The starting design was a 117-residue nanobody seated against strands and loops of a C2 domain-containing protein from the BOP clade of grasses.

Target: MGSRYEVEVTVSSARDLKNVNWRNGDLKPYAVLWVDDGAKCSTRVDLDNADNPNWDDKLTLPLPPSSRLDDALLYLDVVHANAAEGVKPLVGSARLPLRDVLDDAGCSEFKSKYIVRLMFPRTLPSTTYGGRHDDSY

Starting binder: QVQLQESGGGLVQAGGSLRLSCAASGSISSIILMGWYRQAPGKQRELVAVINYGGASYADSVKGRFTISRDNAKNTVYLQMDSLRPEDTAVYYCNALPANPGGPQYWGQGTQVTVSS

Predicted structure:
């Protein structure tokens, strides 16, 4: 399997985020996702919806060469885009078996103190691998 | 450590255009998101635009007039400012946010933009 694949996922929304910026104003959240020790990708920052962002951003996450779909982990941080010193920007973190995300019929939610909705996850051949084709897993 | 160097500010008449640049150097791989803030005299620093690999986000006050873009080969972010208004007068600061949320964020020294009526 190796580095020939990417995970494509839409990071749709989150609800009930803790406003870590409560002293200074509204939360300005973005999500950062990665698989195992792979490269991190982020959504745009939601500037309009505070604790209940609607990103609807499609991310393409590289699957590291050492990773296997059966035991890879998807990591997610929700972070406040912080300009002020002294505010801790991490809103929350989560991890989920990638297999569970891929098996979940087009919709997955991280459920803890908050809910993050992921939609339409699939594996694709890497665009950096010679001779690319769209190949759903 | 990351250093951010802004350029492109100046004096311009209302309705005019300016293009700001922010060149990043140092530990570039530690950054996930870059953007522009501005601070007018007597006001709080406010977010203007941010960009990641997935796209850009803009404050309502600048939508349709300002465009943020990125040149990854040069590690440089640009802010194209069109249809400038006197209320856009401010010091503009480049900002970089870390890939690890516990890491430091970085600021440029600022560049003055003055829009005369």
């Amino acid at each position: 399997m190796g580095s020939r694949y990417e995970v494509e996922v839409t990071v749709s929304s989150a609800r009930d985020l803790k406003n870590v910026n409560w002293r200074n104003g509204d939360l300005k959240p973005y999500a950062v996702l990665w698989v195992d020790d792979g490269a991190k990708c982020s959504t745009r920052v939601d500037l309009d919806n505070a604790d209940n962002p609607n990103w609807d951003d499609k991310l393409t996450l590289p699957l590291p060469p050492s990773s296997r779909l059966d035991d890879a982990l998807l990591y997610l941080d929700v972070v406040h885009a912080n300009a002020a010193e002294g505010v801790k920007p991490l809103v929350g973190s989560a991890r989920l078996p990638l297999r569970d995300v891929l098996d979940d019929a087009g919709c997955s939610e991280f459920k803890s103190k908050y809910i993050v909705r992921l939609m339409f996850p699939r594996t694709l051949p890497s665009t950096t691998y010679g001779g690319r084709h769209d190949d759903s897993y | 450590q990351v250093q951010l160097q802004e350029s492109g500010g100046g004096l311009v008449q209302a309705g005019g255009s300016l293009r700001l640049s922010c060149a990043a150097s140092g530990s570039i791989s530690s950054i996930i998101l870059m953007g522009w803030y501005r601070q007018a005299p007597g006001k709080q620093r406010e977010l203007v635009a941010v960009i990641n690999y997935g796209g850009a986000s803009y404050a309502d006050s600048v939508k349709g007039r300002f465009t943020i873009s990125r040149d990854n080969a040069k590690n440089t972010v640009y802010l194209q400012m069109d249809s400038l208004r006197p209320e856009d007068t401010a010091v503009y600061y480049c900002n970089a946010l870390p890939a690890n949320p516990g890491g430091p964020q970085y600021w440029g020294q600022g560049t003055q933009v003055t829009v005369s009526s």

Numbering runs sequentially along each chain, without an antibody scheme. All structures and binding effects were predictions from modelled interfaces, not measurements.

In CDR1, I32 lay along target K40, C41 and S42, and L33 against target Y30 and V45. In CDR2, N52 and S57 hydrogen-bonded to the target backbone at S42, T43 and V45. CDR3 placed L97 on target Y30 and A81, and P101 on target V79 and L90, while framework Y37 and W107 covered target A83. Each mutant was built on the best design so far, called the reference, and replacement positions always refer to the binder.

## Positions 52 and 56

With N to R at position 52 and A to S at position 56, the first mutant was expected to come out behind the reference. N52 had hydrogen-bonded to target S42 and T43. R52 kept a backbone bond to S42 and reached target D57, K58 and L59, while S56 lost alanine's faint touch on target R44. The pose shifted, and binder L33 left target Y30. A new salt bridge to D57 apparently did not repay the rearrangement.

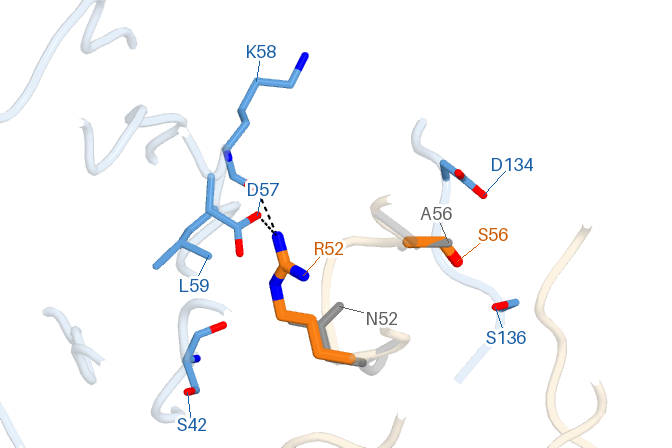
N to R at 52 and A to S at 56 near target S42, D57, K58 and L59, with the old binder laid onto the new pose (old side chains gray, new orange, target blue). Dashes in these pictures mark polar contacts in a single prediction; only those that persist from model to model count as bonds in the text.

## Positions 56 and 98

Together, A to M at position 56 and P to R at position 98 were predicted to reduce affinity sharply. The original residues had only grazed target R44 and Y30, respectively, yet the mutant could not be placed reliably. Added bulk or the loss of proline's rigidity might have been responsible. Both replacements were dropped.

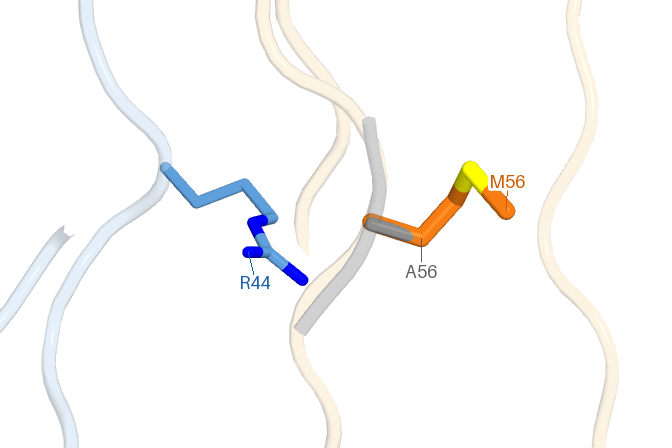
A to M at 56 beside target R44.

## Position 55

By the model's reckoning, G to D at position 55 made a stronger binder, and it became the reference. Glycine had hardly reached target R44, whereas aspartate packed against it. An acid beside that arginine plausibly outweighed both the nearby negative charge of target D57 and the loss of one hydrogen bond from binder N52 to target S42.

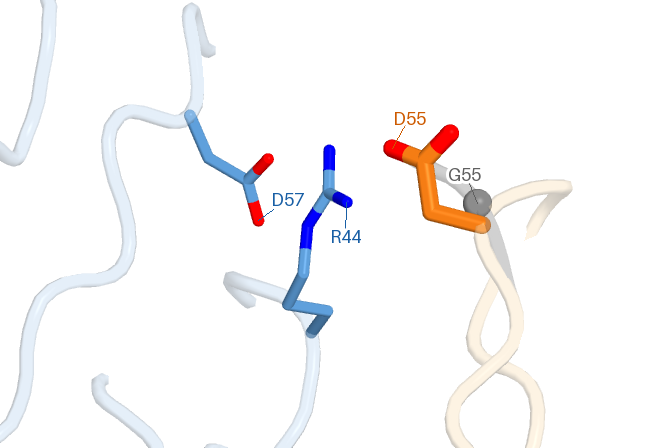
G to D at 55 with target R44 and D57.

## Positions 33 and 58

L to D at position 33 with Y to F at position 58 was predicted to bind far more loosely than the reference. L33 had rested on target Y30 and V45, while Y58 only brushed target L47. No convincing pose emerged. Burying a charge against a nonpolar patch was the likelier cause, although the replacements were not separated.

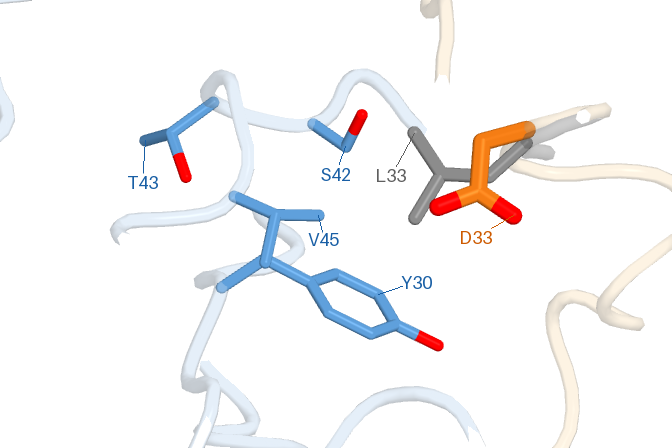
L to D at 33, laid onto the earlier pose, with target Y30, S42, T43 and V45.

## Position 52

Computed against the reference, N to Y at position 52 was strongly negative for binding. The small amide had bonded to the backbone of target S42 and T43, and without it the binder found no dependable pose. A rigid aromatic ring probably could not reproduce that close polar fit.

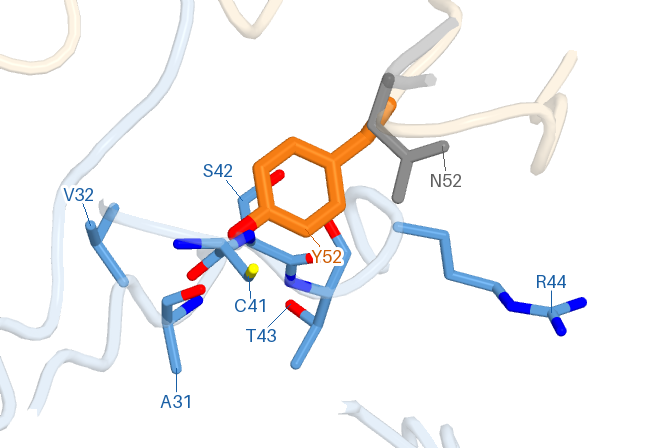
N to Y at 52, laid onto the earlier pose, with target C41, S42, T43 and R44.

## Positions 97 and 100

Applied to the reference, L to V at position 97 and N to T at position 100 were predicted to disfavor binding heavily. Leucine had spanned target Y30 and A81, but the shorter valine scarcely reached Y30. Threonine, like asparagine, only skimmed target K40. Binder I32 also lost its packing on target K40 through S42, suggesting that the disturbance spread from CDR3 to CDR1.

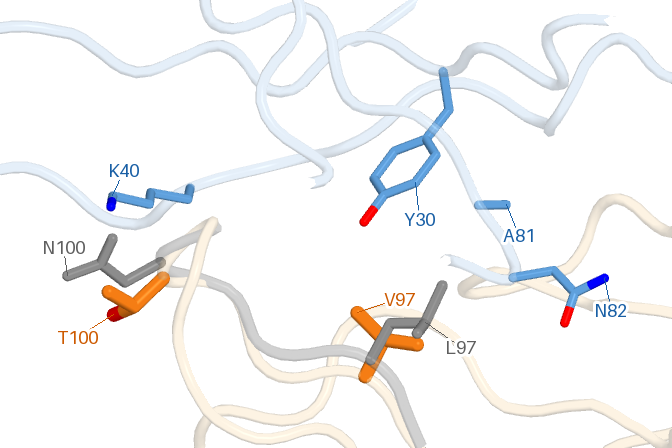
L to V at 97 and N to T at 100 with target Y30, K40, A81 and N82.

## Position 100

If tested, N to K at position 100 would be expected to trail the reference. Both side chains made only glancing contact with target K40, so the contacts offered little explanation. Repulsion between the two lysines was one possibility.

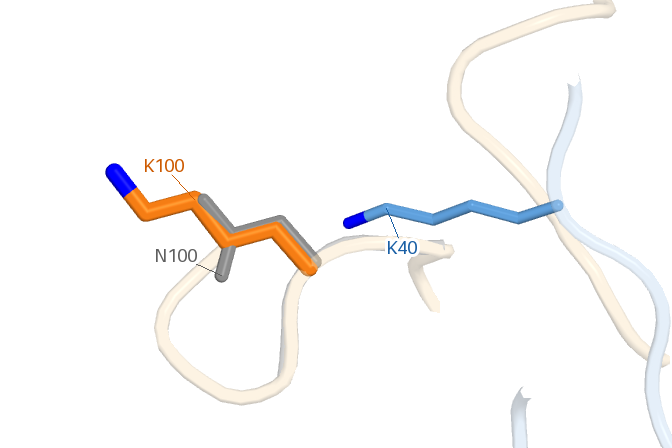
N to K at 100 beside target K40.

## Positions 54 and 101

In the modelled complex, G to R at position 54 with P to V at position 101 enhanced affinity, and both were carried forward. Glycine had made no lasting contact, whereas R54 hydrogen-bonded to the backbone of target K58. V101 kept proline's packing on target V79 and L90 and added P89, while binder N100 gained a hydrogen bond to target K40. The benefit could have come from either loop or both.

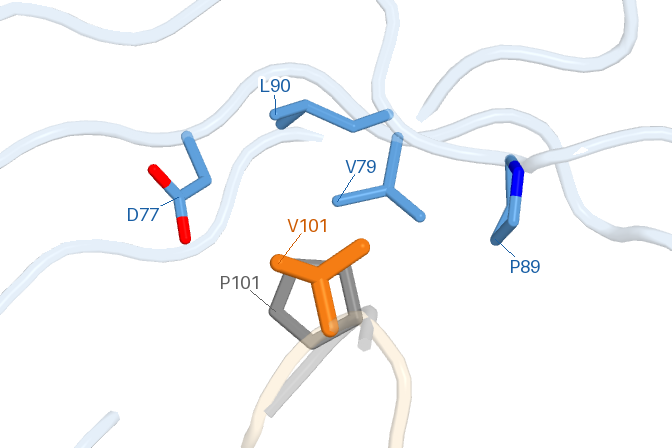
P to V at 101 with target D77, V79, P89 and L90.

## Positions 50 and 55

The model judged V to F at position 50 with D to E at position 55 about as good as the reference, which was retained. F50 packed on target V45 as valine had. E55 preserved the salt bridge that D55 by then made with target R44, but also lay against the like-charged target D57. The larger side chains seemed mostly to repeat existing interactions.

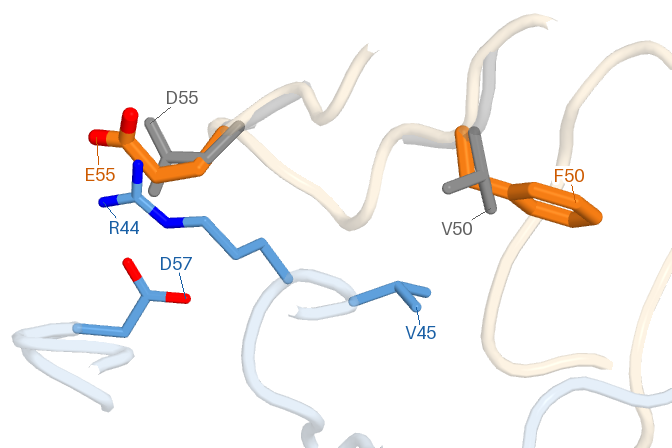
V to F at 50 and D to E at 55 with target R44, V45 and D57.

## Positions 33 and 59

L to F at position 33 with A to P at position 59 was flagged as probably tighter in the prediction, and became the reference. The ring kept leucine's contacts with target Y30 and V45 and extended to S42 and R44. P59, like alanine, hardly met target L47. Binder N52 regained its bond to target S42, although D55 lost its salt bridge. Broader packing by F33 was a plausible explanation, but proline might also have stiffened the binder.

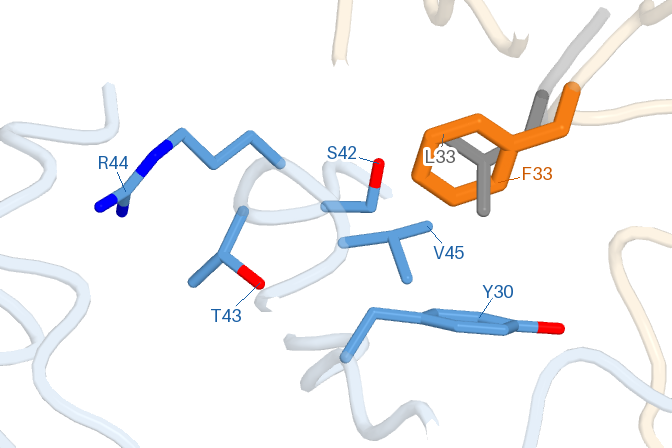
L to F at 33 with target Y30, S42, T43, R44 and V45.

## Positions 97 and 98

For L to F at position 97 with P to G at position 98, the computed outcome was strongly negative for binding. F97 stayed on target Y30 but exchanged A81 for K88, and G98 remained peripheral. Binder I32 lost target K40 and S42, and F33 lost target R44, though the D55 salt bridge returned. A bulkier residue and a more flexible CDR3 may have unseated CDR1.

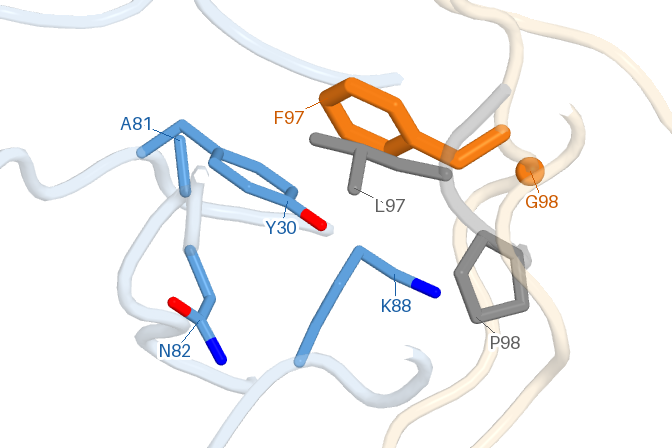
L to F at 97 and P to G at 98 with target Y30, A81, N82 and K88.

## Positions 50 and 53

Introducing V to R at position 50 and Y to I at position 53 was predicted to disfavor binding severely. V50 had packed on target V45, and Y53 on target C41, and the mutant had no credible placement. Since phenylalanine had been accommodated at 50, charge seemed a likelier problem there than size, but losing the tyrosine could also have mattered.

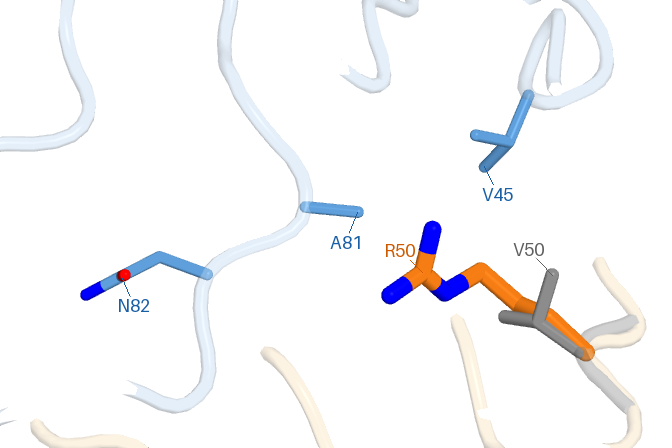
V to R at 50, laid onto the earlier pose, with target V45, A81 and N82.

## Position 57

A mutant with S to I at position 57 was expected to fall far behind the reference. Serine had hydrogen-bonded to the backbone of target V45 while fitting against V45 and L47. Isoleucine, branched and without a hydroxyl, left the pose unresolved. Despite its nonpolar neighbors, this site appeared to need a small polar group.

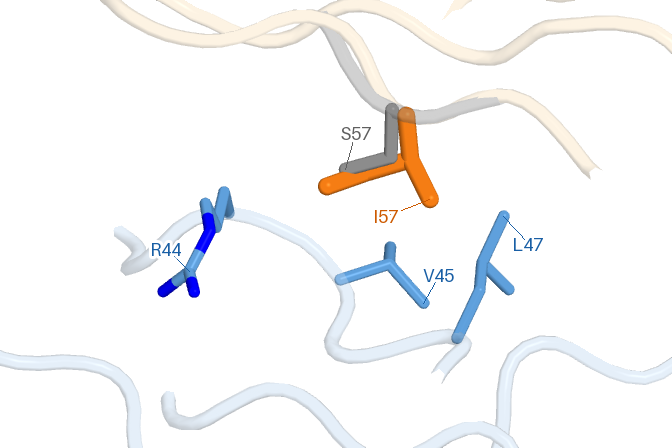
S to I at 57, laid onto the earlier pose, with target R44, V45 and L47.

## Positions 52 and 105

Combining N to K at position 52 with Q to P at position 105 greatly reduced predicted affinity. Both amides had bonded to the target backbone, N52 at S42 and T43, and Q105 at N82. With both removed, no trustworthy pose was found. This agreed with the other replacements at 52 but left the role of Q105 uncertain.

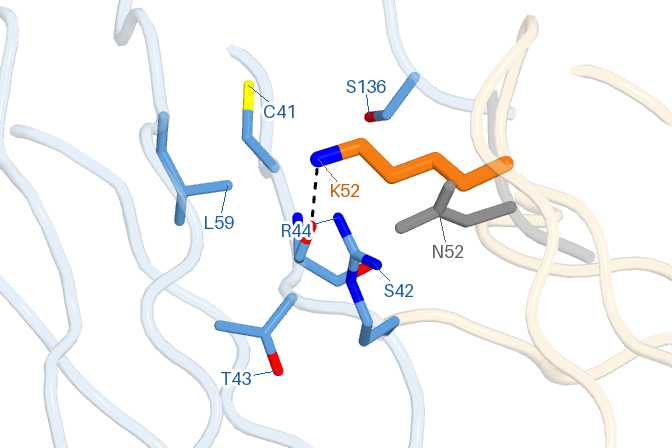
N to K at 52 with target C41, S42, T43, R44 and L59.

## Positions 32 and 57

The model rated I to Y at position 32 with S to M at position 57 a much weaker binder than the reference. I32 had fitted against target V32, K40 and S42, and S57 had bonded to target V45. The mutant adopted no clear pose. Losing the serine hydroxyl might again have sufficed, so tyrosine's effect remained unknown.

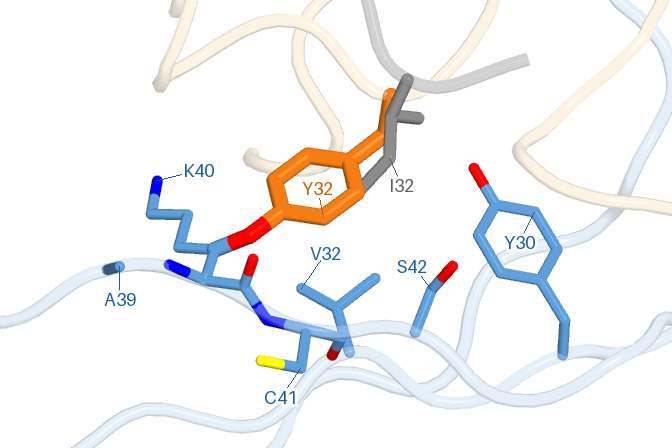
I to Y at 32 with target Y30, V32, K40, C41 and S42.

## The resulting design

The best design carried F33, R54, D55, P59 and V101. It was predicted to bind far better than the start, with a confidently modelled interface in which R54 also formed a salt bridge with target D57.

Final binder: QVQLQESGGGLVQAGGSLRLSCAASGSISSIIFMGWYRQAPGKQRELVAVINYRDASYPDSVKGRFTISRDNAKNTVYLQMDSLRPEDTAVYYCNALPANVGGPQYWGQGTQVTVSS

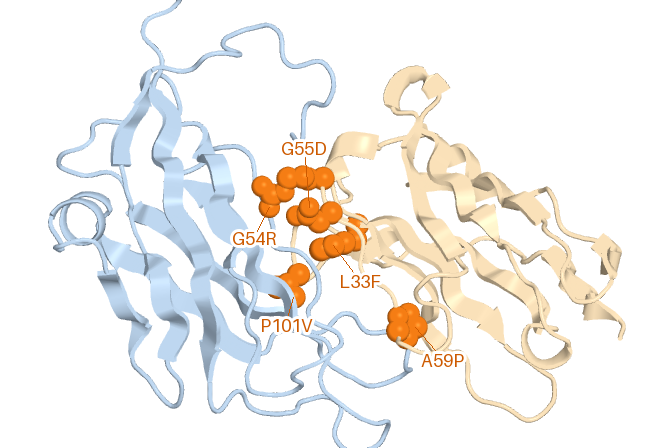
The final complex, target pale blue and binder pale orange, with side chains that differ from the start as orange spheres.

## What the target asks of a binder

The predictions favored small polar side chains, N52 and S57, bonded to the target backbone between S42 and V45. Around them they favored nonpolar packing: F33 across target Y30 and V45, an uncharged residue at 50, I32 beside target K40, L97 between target Y30 and A81, and V101 on target V79, P89 and L90. At the edge, they favored an acid at 55 near target R44 and an arginine at 54 reaching target D57 and K58.

The clearest things to avoid were bulky replacements at 52 or 57 and lysine at 100. Evidence from paired replacements also argued, less directly, against charge at 33 or 50, resizing L97, and giving up P98.